A helical minibinder against a bacterial DUF1203 protein

We start with a 67-residue minibinder that lays its third helix across the strands and neighbouring loops of a bacterial DUF1203 domain-containing protein. Every structure and binding outcome here is a computer prediction, and none comes from an experiment.

Here is the target: MNFRITGLSPEPFRALFGLSDEELACRGAQRVIADAKPGYPDRIEVRDAEVGEPLLLVNYTHQPADTPYRASHAVFVREGAETTYDQVNEVPDAMRSRWLSVRAFDAGHLMIDADLVEGSALESLIERFLANPDVAYLQAHYAKRGCYAARIERA

And here is the starting binder: MPEFDSFEDALEYAERKYGDDSAGLKERLRALAGMDVSDEELREELLQIAIQLVAQFEFQRQQLARQ

The predicted pose of the binder on its target:
Amino acid sequence: MNFRITGLSPEPFRALFGLSDEELACRGAQRVIADAKPGYPDRIEVRDAEVGEPLLLVNYTHQPADTPYRASHAVFVREGAETTYDQVNEVPDAMRSRWLSVRAFDAGHLMIDADLVEGSALESLIERFLANPDVAYLQAHYAKRGCYAARIERA
Amino acid sequence: MPEFDSFEDALEYAERKYGDDSAGLKERLRALAGMDVSDEELREELLQIAIQLVAQFEFQRQQLARQ
Repeated sequence: MNFRITGLSPEPFRALFGLSDEELACRGAQRVIADAKPGYPDRIEVRDAEVGEPLLLVNYTHQPADTPYRASHAVFVREGAETTYDQVNEVPDAMRSRWLSVRAFDAGHLMIDADLVEGSALESLIERFLANPDVAYLQAHYAKRGCYAARIERA
Repeated sequence: MPEFDSFEDALEYAERKYGDDSAGLKERLRALAGMDVSDEELREELLQIAIQLVAQFEFQRQQLARQ
């Protein structure tokens, strides 16, 4: 089967790009300069930032539906990112290299399955979860600290 | 929503409350519990997954009972 992995749109974050540290703090965000690779996985391009690249740490509501599974996490987004990761049948290296907590949601946005997997085995889990026709989409989280990583759906 | 401190508690709850009707859920819980990961953060995430699976199983059964 074909699957699609997508990062976040830059649109919700563009107003924060270029703000001073004080302005970011007023908005509940902060700038961090990547000082190692890996360690700063961006959610727009779905890649580890290079050493020296600026990121914003922002609270983002990745599951906004009015269900018990409504959720937000602090996520890194690369400051100035313009292109959302969007690939069919490809797992980005930032996800392949990490343990992932994967959650399966139905069309009503209720969580109907979940599992933990090494990112190198993610494709097998995607195939298993998307074989269930009740599953509308998946959300992957980096399993350590639990922060949202990316959306996965049938292509 | 049920809260459990261990996989054994979740399995005992499913067996006590649902018996054979929870066979699929119990199989999933045992698979999670048996994963060969020693990292504490990963073990905590596995338990949270188990809690969510039990909660979703119960929610689905309550919806069926209302039909």

Along that helix, the binder's L42, L46 and I49 gather around the target's L116, while E45 reaches the target's S101 and R103. Further on, Q52, Q56 and F59 meet the target loop carrying L110 and M111. From the second helix, R28 pairs with the target's D113 and D115. Each variant is built on the best design so far and compared with it.

We begin with M35Y's methionine-to-tyrosine change and a phenylalanine-to-tyrosine change together, M35→Y/F59→Y, which render the binder stickier toward the target in the prediction. In a binder loop, M35 rests against the target's L116. Tyrosine keeps that contact and also lies against D115, hydrogen bonding to it. Y59 meets the target's L110 just as phenylalanine does. The new bond is a plausible explanation, but we cannot divide the credit. Both replacements carry forward.

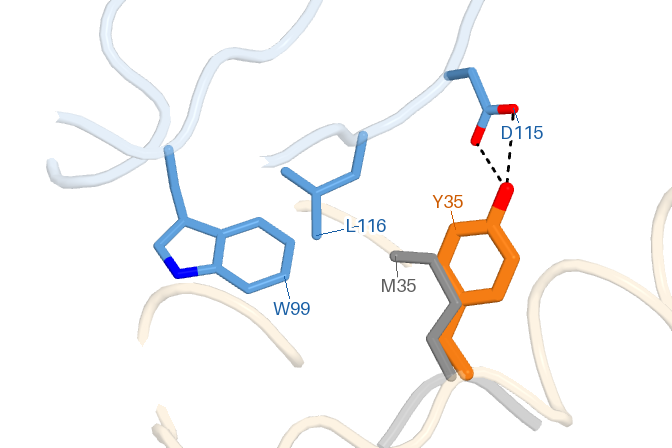
M35→Y beside the target's W99, D115 and L116, with the old side chain gray, the new one orange and target residues blue. Only one of the repeated predictions is pictured each time, with dashes for its possible hydrogen bonds; only those that persist from model to model count as bonds in the text.

For the Q52→E variant, predicted affinity stays about level. Glutamate keeps glutamine's contact with the target's M111 and adds a salt bridge to R103. Perhaps the cost of taking the charges out of water offsets their attraction. We keep Q52.

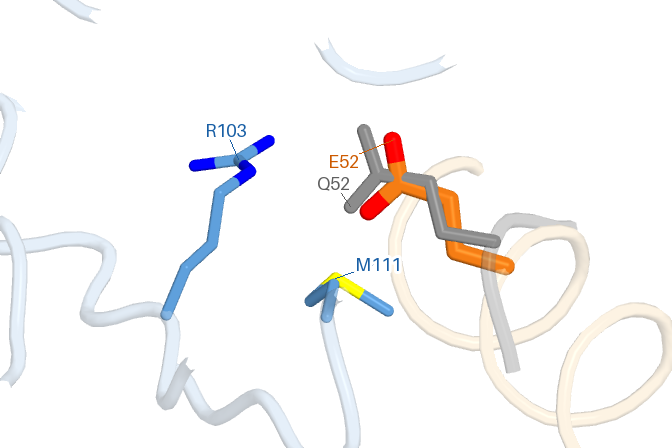
Q52→E with the target's R103 and M111.

Variant Y35→E/I49→V behaves as a severely compromised binder in the model, with no reliable placement on the target. Glutamate would put a negative charge beside the target's D115, and valine shortens a side chain that covers A114, D115 and L116. Either could be responsible, and neither stays.

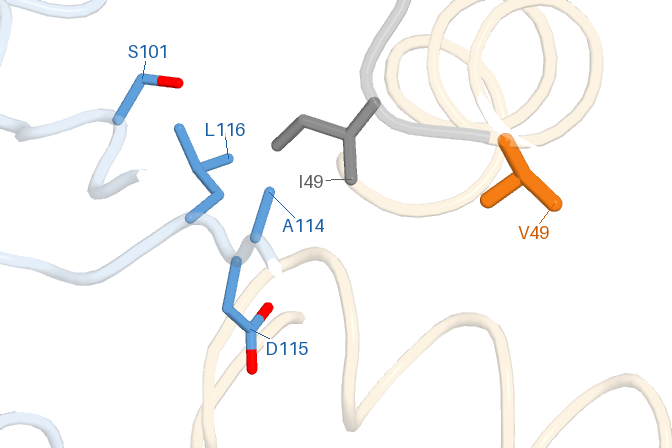
I49→V laid onto the earlier pose, with the target's S101, A114, D115 and L116.

I49→K makes the binder far less sticky, by prediction, and leaves its position uncertain. Lysine might seem a good partner for the target's D115, but this site lies in the middle of the interface, where a charge is probably hard to bury. Isoleucine remains.

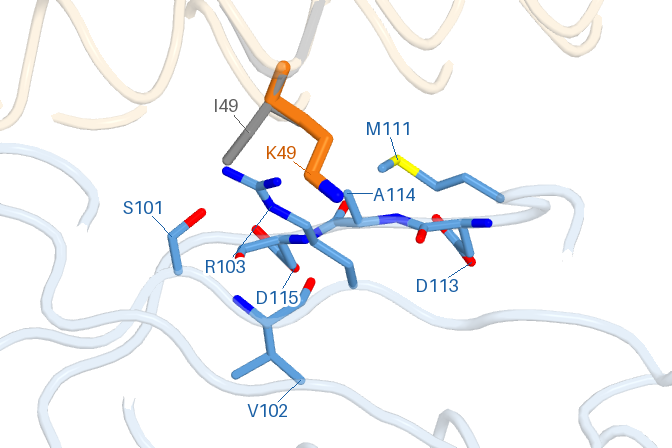
I49→K laid onto the earlier pose, with target residues including S101, R103, D113 and D115.

With L32→E/V37→I, computed affinity falls steeply, and no dependable complex emerges. L32, on the second helix, only grazes the target's D115, while V37, in the following loop, sits against W99. Repulsion between glutamate and D115 is one possibility and crowding by isoleucine another. We drop both.

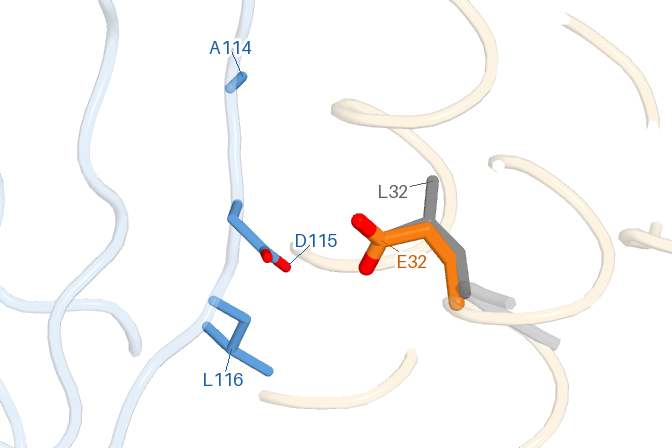
L32→E with the target's A114, D115 and L116.

Variant I49→A/Q52→K is modelled as a much poorer binder, without a convincing way to dock. Alanine removes most of the side chain covering the target's A114 to L116, and lysine brings a positive charge near R103. Both look unfavorable, though this pair cannot separate them, and we leave it behind.

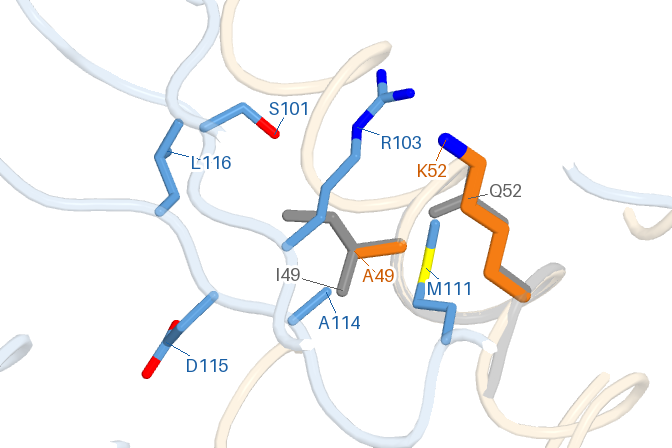
I49→A/Q52→K laid onto the earlier pose, with target residues including R103, M111, A114 and L116.

E45→S leaves the binder less sticky in the model. Glutamate lies against the target's S101 and hydrogen bonds to it. The shorter serine bonds to the backbone of A143 instead, and the binder's L42 loses touch with the target's L116. Apparently the new bond does not make up for those losses, so E45 stays.

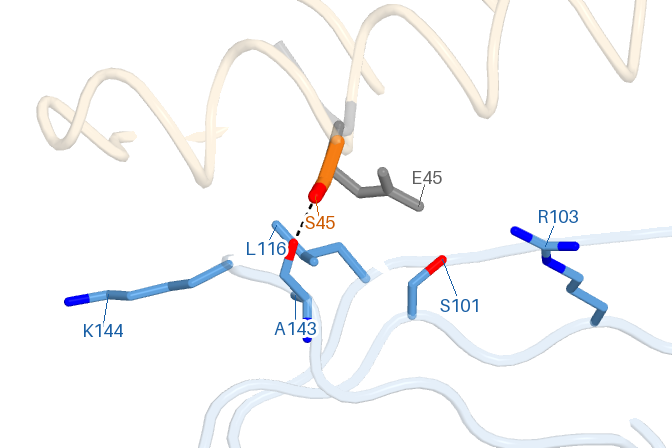
E45→S with the target's S101, R103, L116, A143 and K144.

For R28→V, predicted affinity drops sharply, and the model cannot settle on a binding position. Arginine forms salt bridges with the target's D113 and D115 and a hydrogen bond to the backbone of A114. Valine can do none of this. Those interactions seem to outweigh any repulsion from the target's nearby R128, and we keep arginine.

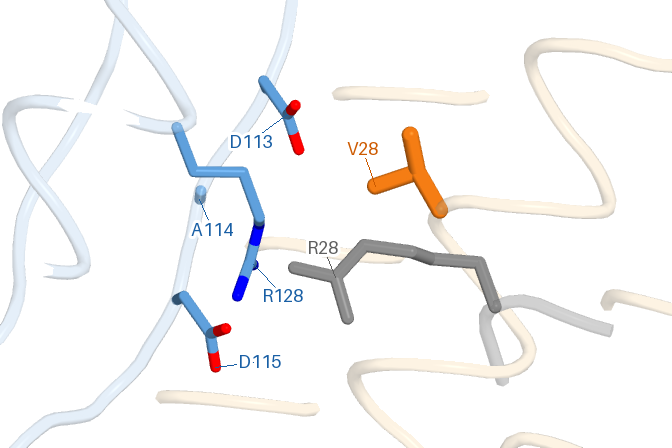
R28→V with the target's D113, A114, D115 and R128.

Variant R28→H/Q52→I comes out as a badly compromised binder in the calculation. Histidine, shorter and mostly uncharged, only brushes the target's D113 and A114, and the salt bridges disappear. Isoleucine still meets M111, while the binder's L42 parts from L116. The valine result makes the loss of arginine our likelier suspect. Neither replacement is kept.

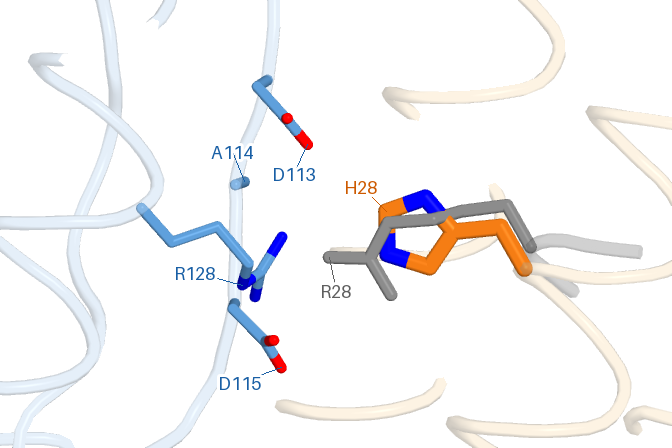
R28→H with the target's D113, A114, D115 and R128.

Y59→W is predicted to make the binder less sticky. Both rings lie against the target's L110, toward the far end of the binder's third helix, so the contacts do not explain the decline. Tyrosine stays.

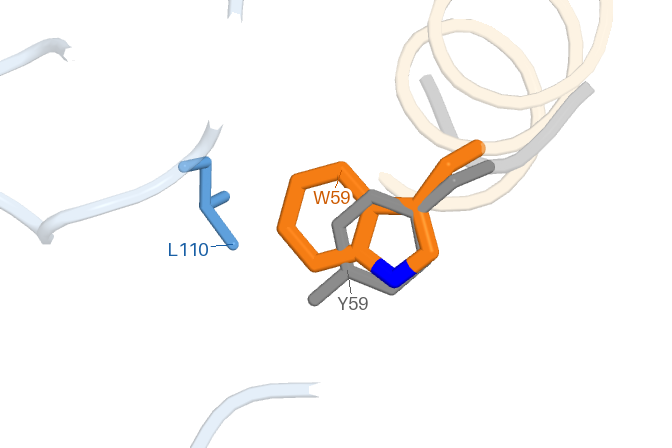
Y59→W with the target's L110.

For E45→D/Q56→F, modelled affinity falls a long way, and the arrangement of the complex becomes uncertain. Aspartate keeps the charge but may be too short to reach the target's S101. Phenylalanine cannot make glutamine's side-chain hydrogen bonds and adds bulk beside the target's Y69 and M111. We cannot tell which matters more, and we retain neither.

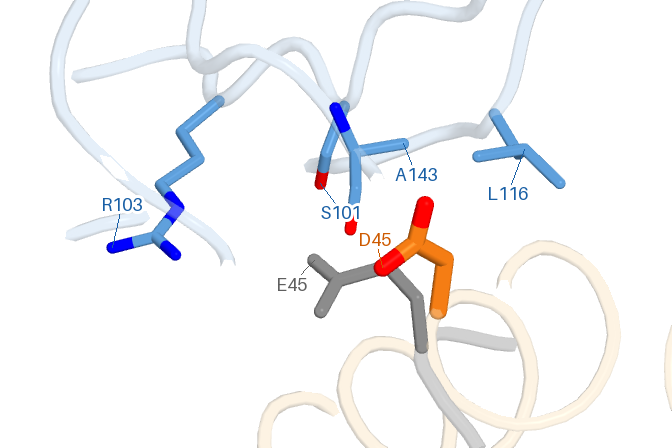
E45→D laid onto the earlier pose, with the target's S101, R103, L116 and A143.

Variant L46→S behaves as a weaker binder in the prediction. Leucine sits against the target's L116, which serine scarcely reaches. The binder's L42 also loses L116, although its D39 gains contact with the target's K144. Uncovering that hydrophobic patch is the likely cost, and L46 remains.

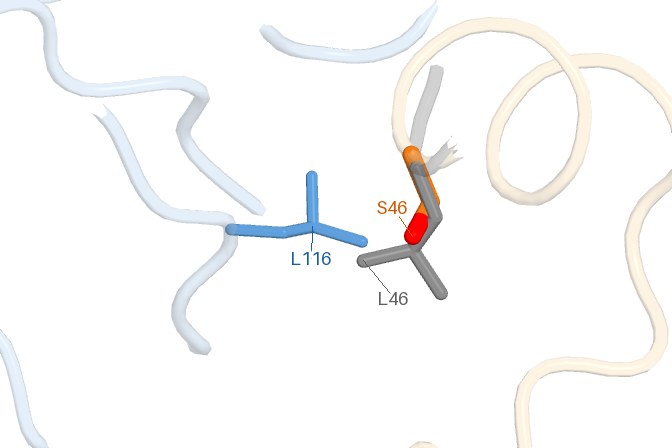
L46→S with the target's L116.

R28→I renders the binder much less sticky in the calculation, with no trustworthy pose. Isoleucine is larger than valine but equally unable to pair with the target's D113 and D115. This site appears to need a long, positive, hydrogen-bonding side chain, so arginine stays.

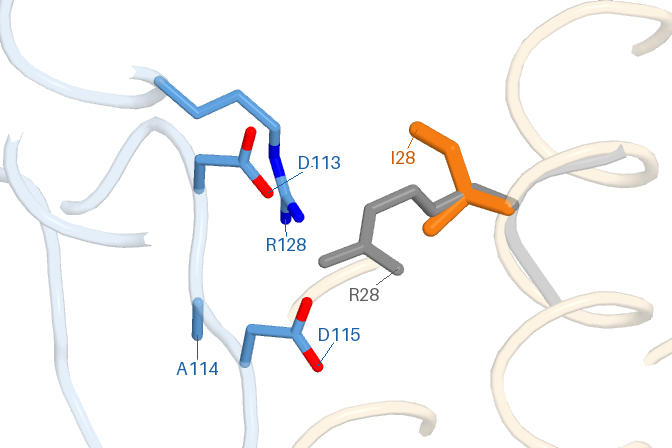
R28→I laid onto the earlier pose, with the target's D113, A114, D115 and R128.

With L42→K, expected affinity falls heavily, and the binder finds no clear seat. Leucine, early in the third helix, nestles among the target's W99, L116 and K144. Lysine would put a charge into a largely greasy spot, next to another lysine, which probably explains the result. We keep leucine.

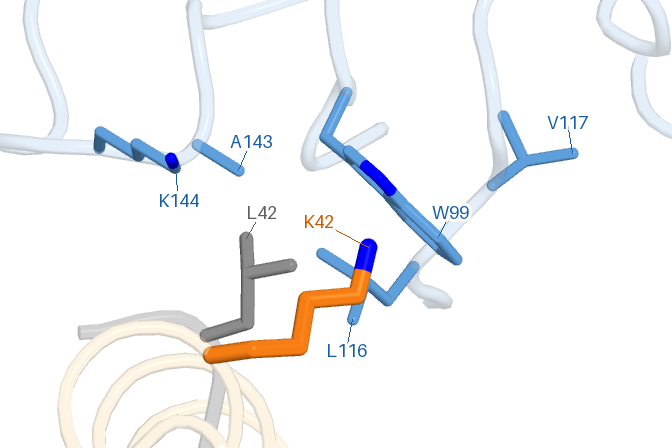
L42→K laid onto the earlier pose, with target residues including W99, L116 and K144.

Variant E45→K is computed to be a greatly weakened binder, again without a credible placement. It replaces the glutamate bonded to the target's S101 and reverses the charge between R103 and K144. Together with serine and, less cleanly, aspartate, this suggests that both reach and negative charge matter. Glutamate remains.

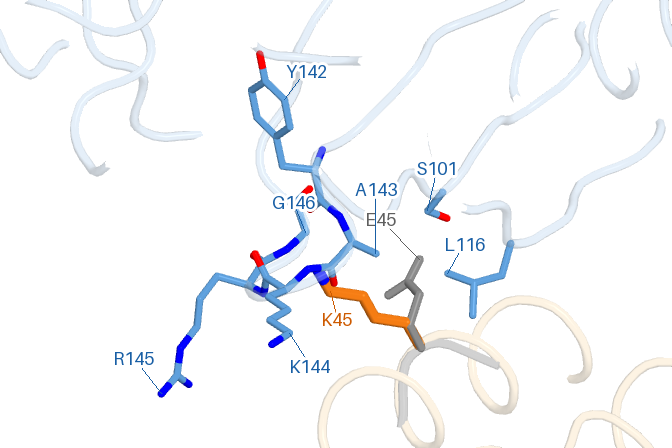
E45→K laid onto the earlier pose, with target residues including S101, A143, K144 and R145.

Q56→A makes the binder stickier in the prediction. Glutamine hydrogen bonds to the target's Y69 and leans on M111, whereas alanine only skims them. The contacts alone do not explain the gain. Alanine favors a helix, and its small size may let this one settle more comfortably. A56 carries forward.

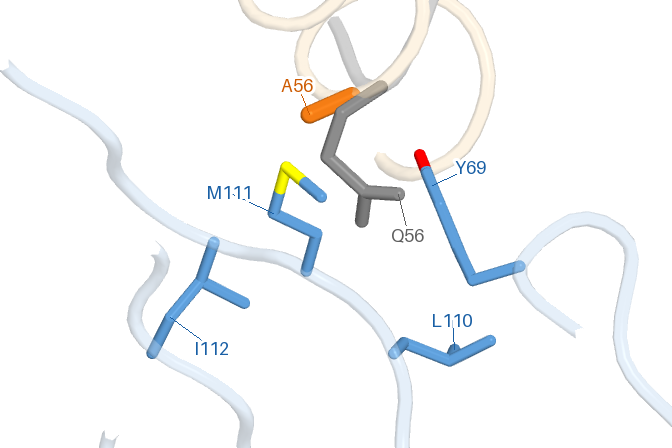
Q56→A with the target's Y69, L110, M111 and I112.

For I49→L/Q52→E, predicted affinity rises. Leucine keeps the target's A114 and D115, gives up L116, and reaches S101 and R103. Glutamate holds on to M111, adds a salt bridge to R103 and gains a hydrogen bond with Y69 that involves backbone. Elsewhere, the binder's L32 settles against D115, and its L53 and A56 against M111. Q52→E alone made little difference earlier, which points toward leucine, but that was before A56 arrived, and the replacements may cooperate. We carry both forward.

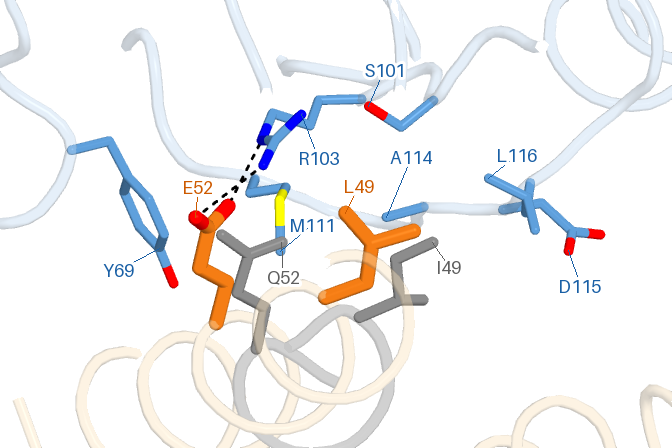
I49→L/Q52→E with target residues including Y69, S101, R103, M111 and D115.

Variant E52→W is modelled as a far weaker binder, with no well-defined complex. Tryptophan cannot form the salt bridge to the target's R103, but neither can glutamine, which is tolerated here in the earlier designs. So the bulky ring may simply not fit beside Y69 and M111. We keep glutamate.

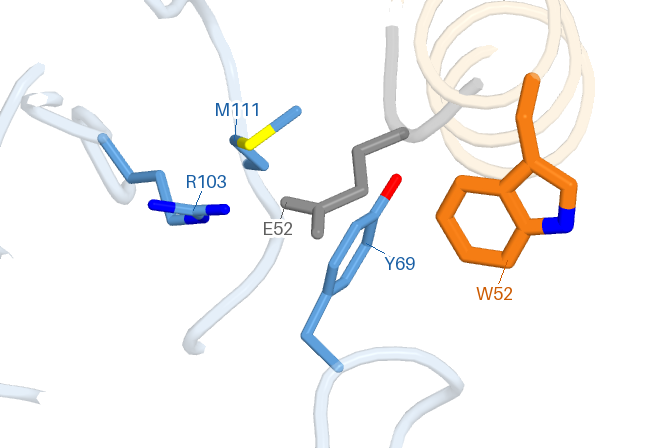
E52→W laid onto the earlier pose, with the target's Y69, R103 and M111.

That leaves M35→Y/I49→L/Q52→E/Q56→A/F59→Y as our best design overall, with a confidently modelled interface and predicted binding far better than at the start.

Here is its sequence: MPEFDSFEDALEYAERKYGDDSAGLKERLRALAGYDVSDEELREELLQLAIELVAAFEYQRQQLARQ

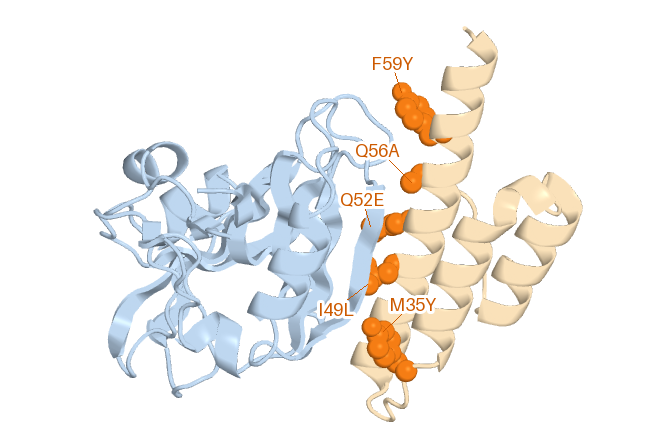
The whole final complex, with the target pale blue, the binder pale orange and side chains that differ from the start as orange spheres.

So what does this target want? The predictions favor an arginine at binder position 28, facing the target's D113 and D115, and a glutamate at 45, reaching S101 and R103. They favor leucines at 42 and 46, against the target's W99 and L116, and a sizeable hydrophobic side chain at 49, with leucine in the best combination. Around that core, the preferred design has tyrosine at 35 bonding to D115, glutamate at 52 beside R103, a small alanine at 56, and tyrosine at 59 against P68 and L110.

The predictions argue against lysine at 42, 45 or 49, against shortening 28, 45 or 46, and against tryptophan at 52 or 59. More tentatively, since these changes come only in pairs, they discourage acidic residues at 32 or 35, smaller side chains at 49, and a large ring at 56.